Engineer: A lone phenylalanine sits among tryptophans and arginines at this site on a HEAT repeat domain-containing protein from Hyphomonas.

The target sequence is: MTEPHALRNQLAAFDRKSPSVLTEAAATYGSGETYFGMLADLSADEDDAVSSGATWLIKHHAENGEALAPDQCVTLANHLDRITAWDAQLHICQSARLLPYPDKVTDRLLTFARPLLAHRRPFLRAWSLDLLCHLAERDPGITAEAEKVLALAEEDPAASVRARARNLRKARR

The starting minibinder, 76 residues long, is: MKELLQAIKDFLDAAGRGNGALADEIHLEIEKLMDKLTDDQIDEVQRLMFLAYDSDTPEAIEEAFRKMKAIVDAAS

Co-folded model of the target and the binder:
Amino acid sequence: MTEPHALRNQLAAFDRKSPSVLTEAAATYGSGETYFGMLADLSADEDDAVSSGATWLIKHHAENGEALAPDQCVTLANHLDRITAWDAQLHICQSARLLPYPDKVTDRLLTFARPLLAHRRPFLRAWSLDLLCHLAERDPGITAEAEKVLALAEEDPAASVRARARNLRKARR
Amino acid sequence: MKELLQAIKDFLDAAGRGNGALADEIHLEIEKLMDKLTDDQIDEVQRLMFLAYDSDTPEAIEEAFRKMKAIVDAAS
């Protein structure tokens, strides 16, 4: 069975440039419950390489139809305040609509997204907006905030943020 | 066209060397150059930039750039 230190050591070797270490880990561990639980815990690791790699793998598996279970999403949501590496934060924003986060962690996701809406990196502004809109689709209490942020994002200095805002608005009914 | 693709290459190089300040400056220039693209083209270029950034082989990086070039050429 997978040893937690072996996976962490493998992720610690991630250079945050080439995902070959990460794709090897994905091939080795597959999609087992124990492995996914370790990814959720390692997302908040103090080593940015480990955090970035674990969150990348969560996104990668979710994009391939293999998502954390709801209780593992609760574990991940409880770690969000410790996930500070910018690429780890981006992976969280990009994967959120693919993961079965229970409604009870919506406030943790919202608290995570809000500071990223004004981040200096356009990628984080665009994808935290995407996350905010996803939360608004499932919680009417967030709708007014999402509409305000969409309106601001349509005037963002970054073309990528404006484009995502307009496309998110078009995707709404 | 050539300016956007060159800026993306320069961004990936600066990021790969760990020069985050330079990478951020180049990213802002990339955003200005993307003003000429449609919203769907911008989203696709960003996806391809992320793929190139995360790719582990020269061949995968080259393919991402071929796709970006096709989008930029179509926008010309």

Analyst: All the structures and outcomes here come from computational prediction, with no experimental check.

Engineer: What is the verdict on E31H+Q46M in the binder?

Analyst: Strongly detrimental, by prediction. E31, on helix 2, hydrogen-bonds to the target's S160 side chain and the backbone of A159 and S160, while Q46, on helix 3, rests against target F123. The variant cannot be placed reliably, and neither substitution can be blamed alone. The start remains the working design.

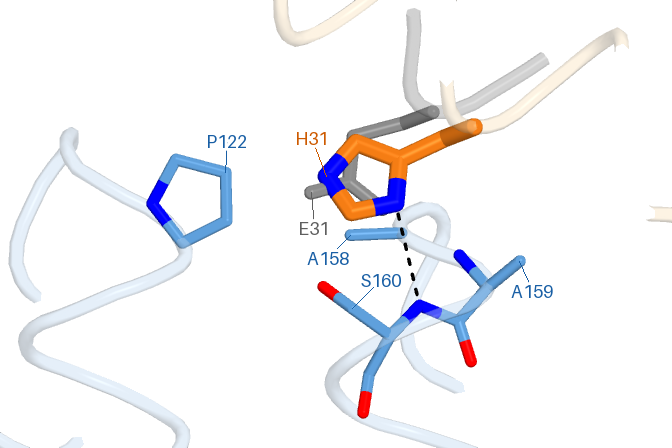
E31H near target P122, A159 and S160, with the old side chain gray, the new one orange and target residues blue. Dashes in these pictures mark polar contacts in a single prediction; the text follows the consensus of the predictions, so the two can differ.

Engineer: Gain, loss or no change from F50Q+D54E?

Analyst: A large predicted gain, so both enter the working design. On helix 3, F50 lies against target L90 and F123; Q50 keeps F123 and hydrogen-bonds to target Q94. The longer E54 retains the hydrogen bond to target W56. Glutamine may suit this partly polar patch, though either substitution could be responsible.

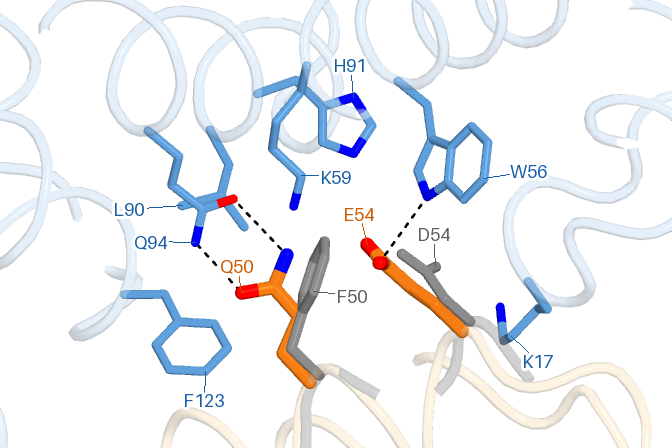
F50Q+D54E near target W56, L90, Q94 and F123.

Engineer: Would Q46E+E54D outcompete the working design?

Analyst: No, it is predicted to lose badly. E46 keeps glutamine's contacts with target F123 and S160, and D54 even adds a salt bridge to target K59. These contacts don't explain the loss.

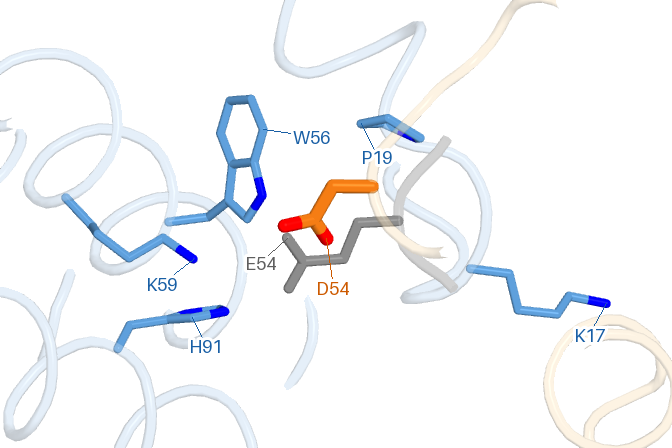
E54D near target W56, K59 and H91.

Engineer: Is the effect of A15E+I42Y on affinity positive, negative or null?

Analyst: Strongly negative, as modelled. A15, on helix 1, grazes target K17, while I42, on helix 3, nestles against target A159, S160 and A163. Tyrosine may be too bulky there, but the variant has no dependable bound structure to confirm that.

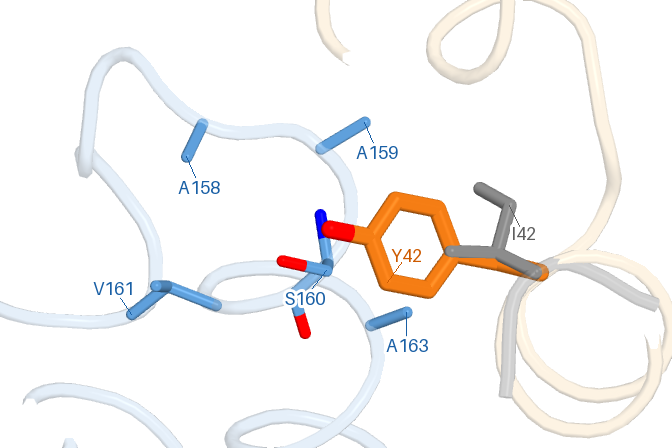
I42Y laid onto the working design's pose, near target A159, S160 and A163.

Engineer: So if I introduce E31I, does binding go down?

Analyst: Yes, predicted binding drops sharply, and the binder's placement becomes uncertain. Isoleucine's side chain cannot make glutamate's hydrogen bonds to target A159 and S160, so this lone substitution suggests they anchor the interface.

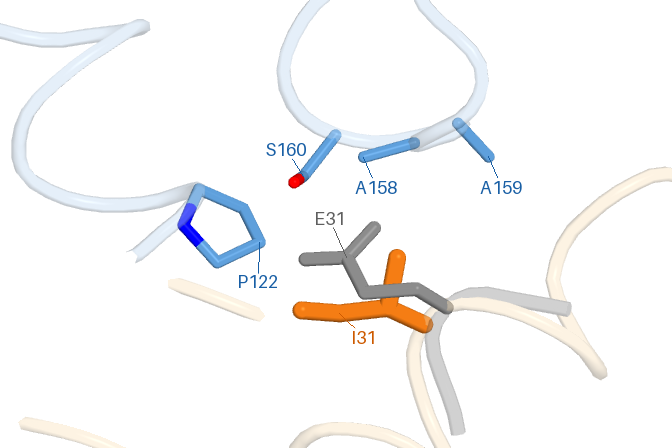
E31I near target P122, A158, A159 and S160.

Engineer: Your verdict on I42Q+D56L?

Analyst: Very detrimental in the prediction. Q42 still meets target A159 and A163 but loses S160, perhaps fitting less snugly than isoleucine. In the binder's loop, position 56 shifts from target P19 to K17, which could also matter.

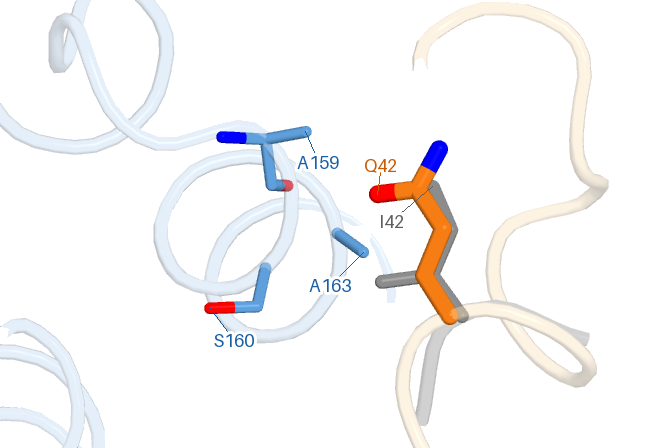
I42Q near target A159, S160 and A163.

Engineer: Is E31L+D39W a gain, a loss or neither?

Analyst: A large computed loss, with no trustworthy docking. Leucine removes E31's hydrogen-bonding group, and tryptophan removes the helix 3 charge that pairs with target R166.

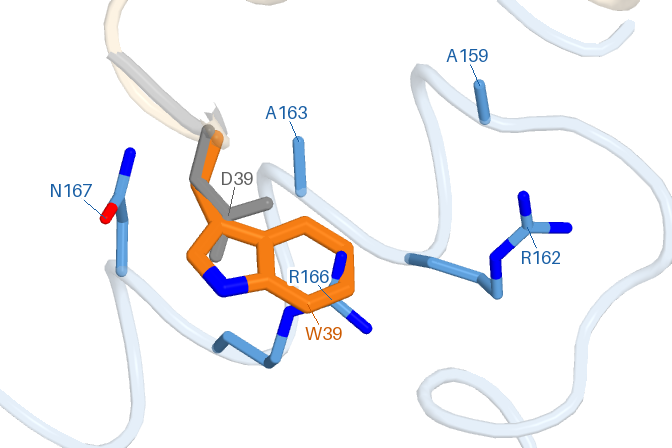
D39W laid onto the working design's pose, near target A163 and R166.

Engineer: Would E31P+D43Y beat the working design to the target?

Analyst: No, it is expected to lose. P31 keeps target P122 and bonds backbone to backbone with A159, but gives up S160. On helix 3, Y43 trades a salt bridge to target R164 and a hydrogen bond to N167 for a bond to A163's backbone. The replacements apparently compensate only partly.

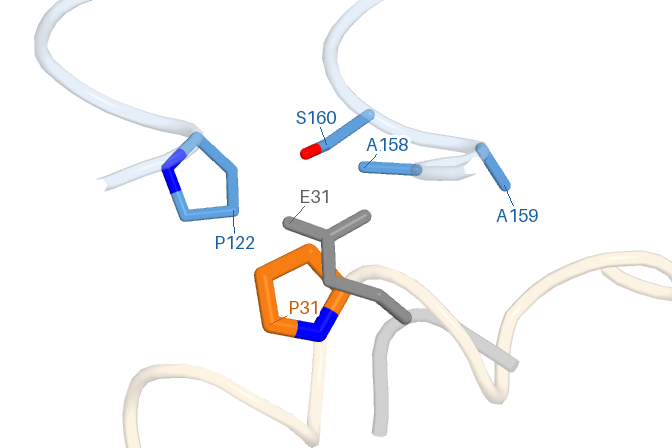
E31P near target P122, A159 and S160.

Engineer: Is D39R+E54S positive, negative or null for affinity?

Analyst: Predicted to be very negative, with the binding geometry unresolved. Arginine puts a like charge beside target R166, and serine may be too short to reach target W56 as E54 does.

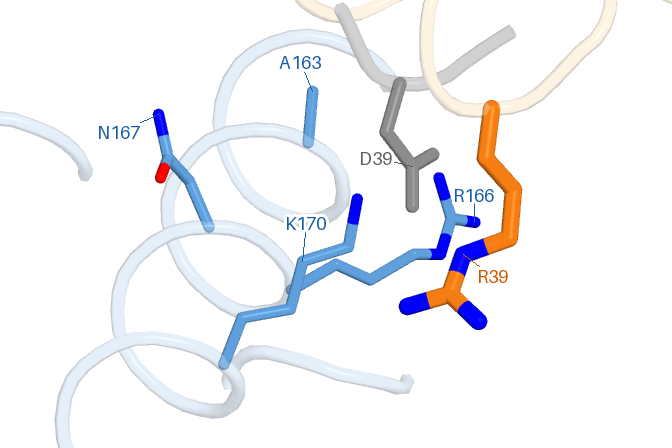
D39R near target A163, R166 and K170.

Engineer: If I introduce G20Y+E31T, does binding fall?

Analyst: Yes, modelled binding falls steeply. On helix 2, G20 only skims target K17, and Y20 only skims target D15 and K17. T31 touches target A158 but loses the hydrogen bonds, suggesting that polarity without glutamate's reach and charge is insufficient.

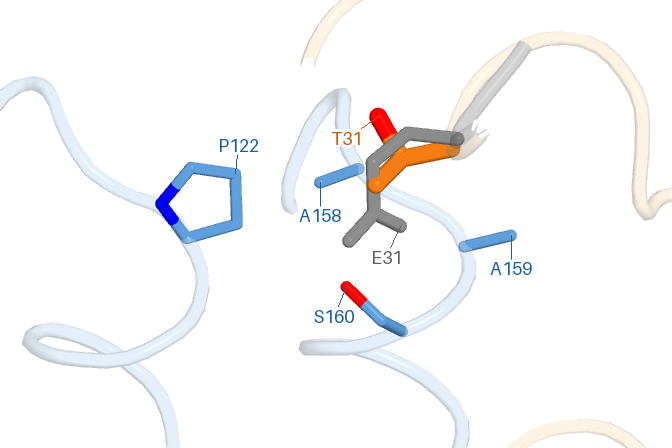
E31T near target A158, A159 and S160.

Engineer: What is the verdict on A15E+I42L?

Analyst: Highly detrimental, as computed. E15 gains a salt bridge to target R121, but L42 loses target S160, and the binder's L28, M34 and Q46 also lose packing. Isoleucine's shape may matter beyond its hydrophobicity, although this pair doesn't isolate it.

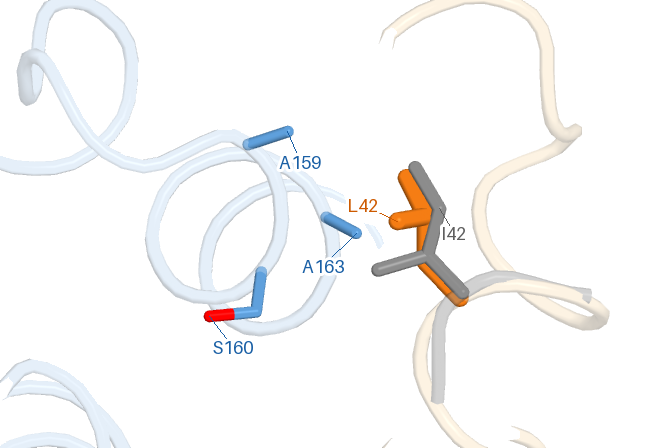
I42L near target A159, S160 and A163.

Engineer: Gain, loss or no change from D56S?

Analyst: A predicted gain, and it joins the working design. D56 lies against target P19, whereas S56 just brushes target K17. The binder's S55 now takes up P19, Q50 meets target L90, and E54 adds a hydrogen bond to target H91. A small neutral residue may let its neighbors settle better.

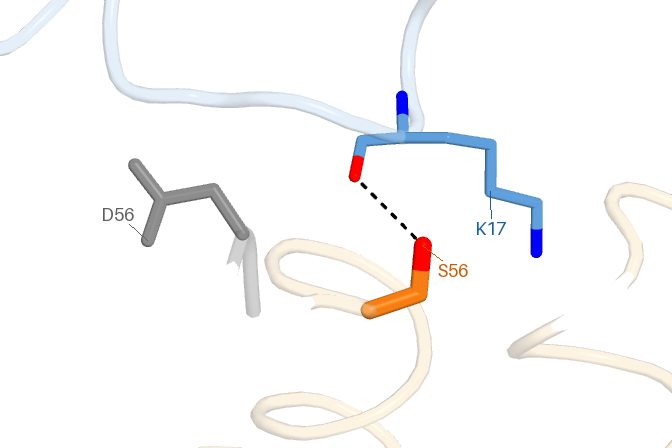
D56S near target K17, with the old binder laid onto the new pose.

Engineer: Would L28W+Q46T outcompete that design?

Analyst: No, the prediction has it losing. On helix 2, W28 keeps leucine's contact with target P122 and adds A158. However, the shorter T46 loses target S160, and the binder's Q50 leaves target L90 and F123. Looser helix 3 packing may outweigh the addition.

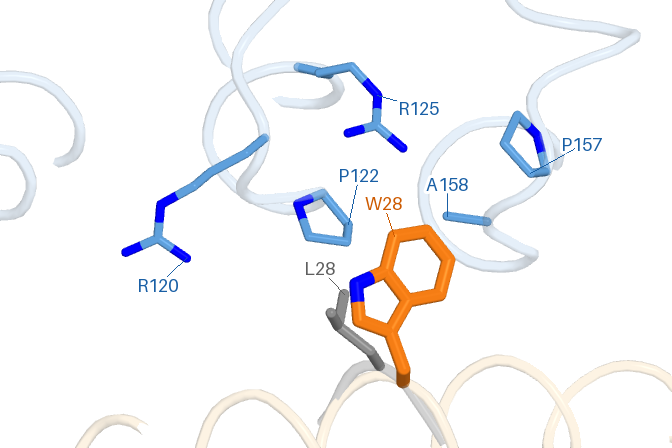
L28W near target P122 and A158.

Engineer: Is the effect of A15Q+E54F positive, negative or null?

Analyst: Strongly negative for predicted affinity. Position 15 stays peripheral, now grazing target W86 instead of K17. F54 leans on target W56 but cannot make glutamate's hydrogen bonds to W56 and H91, the likelier cost.

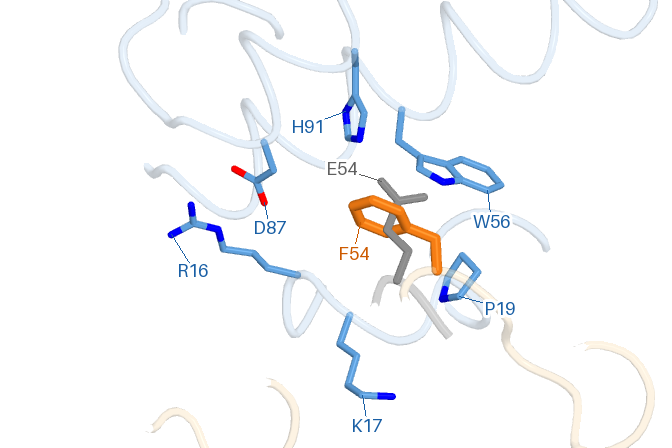
E54F near target W56 and H91.

Engineer: So if I introduce E54D alone, does binding go down?

Analyst: Yes, computed binding drops a long way. Aspartate keeps the charge and the bond to target W56 but misses H91. Glutamate's extra methylene appears to supply the reach, which may also bear on the earlier pairs that exchange these acids.

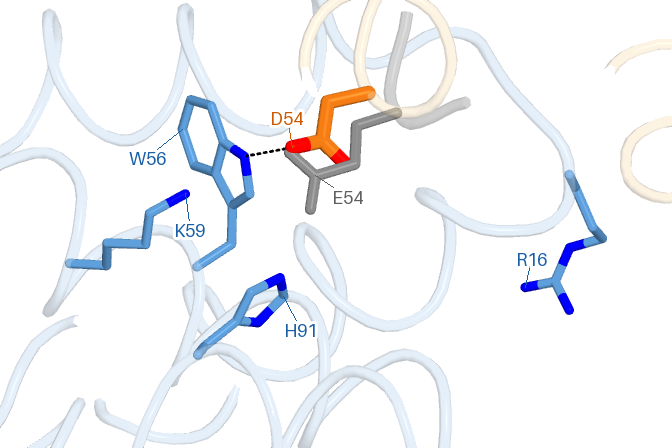
E54D near target R16, W56, K59 and H91.

Engineer: And the verdict on Y53I+S55D?

Analyst: Beneficial, by prediction, so both are carried forward. On helix 3, Y53 contacts target W86, while I53 contacts both W86 and F123. Loop position 55 stays against target P19. The binder's E31 also gains a backbone bond to target A159, and Q46 a hydrogen bond to target S160. Isoleucine may fit better between the aromatic rings, but the credit cannot be divided.

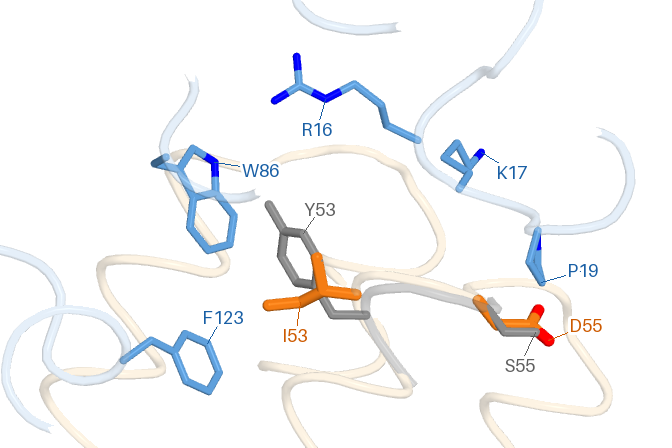
Y53I+S55D near target P19, W86 and F123.

Engineer: Gain, loss or no change from D39Y+D43W?

Analyst: A predicted loss. Both aromatics lie against the target helix, but the aspartates' salt bridges to target R166 and R164 disappear, as does binder D40's hydrogen bond to target N167. Packing seems a poor exchange for charge pairing here.

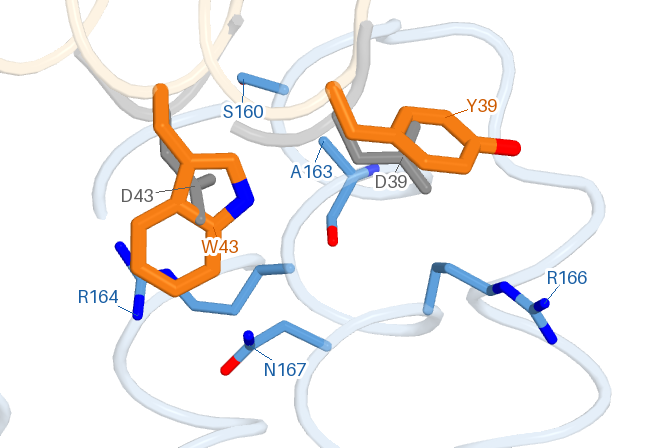
D39Y+D43W near target A163, R164, R166 and N167.

Engineer: Which design comes out best overall?

Analyst: The one carrying F50Q+Y53I+D54E+S55D+D56S. It is predicted to be far better than the start, with a confidently modelled interface.

Its sequence is: MKELLQAIKDFLDAAGRGNGALADEIHLEIEKLMDKLTDDQIDEVQRLMQLAIEDSTPEAIEEAFRKMKAIVDAAS

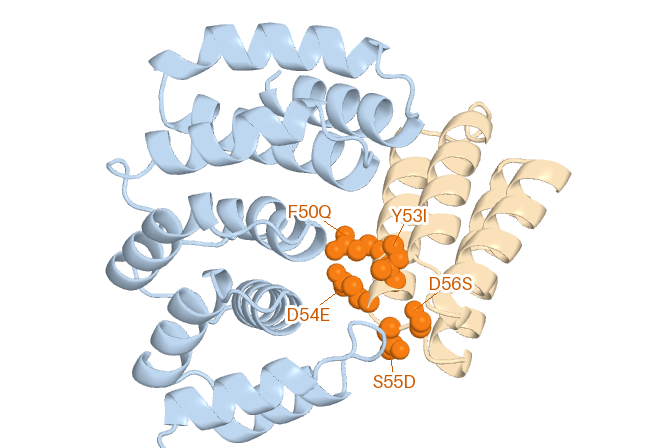
The final complex, with the target pale blue, the binder pale orange and side chains that differ from the start as orange spheres.

Engineer: What does this target want from a binder?

Analyst: The predictions favor glutamate at binder position 31, bonding to target A159 and S160, and at 54, reaching target W56 and H91. They also prefer serine to aspartate at binder position 56. Single substitutions support each of these.

The evidence elsewhere comes from paired substitutions and modelled contacts. It favors binder aspartates at 24, 35, 39 and 43 facing the target's arginines, and isoleucines at 42, against target A159, S160 and A163, and at 53, against target W86 and F123. Glutamines at binder positions 46 and 50 combine packing on that phenylalanine with hydrogen bonds nearby.

The predictions disfavor replacing the binder's E31, shortening E54, reshaping I42, or trading the acids at 39 and 43 for aromatics, or D39 for arginine. An added salt bridge or a larger side chain is no assurance of improvement when existing hydrogen bonds or close packing are lost.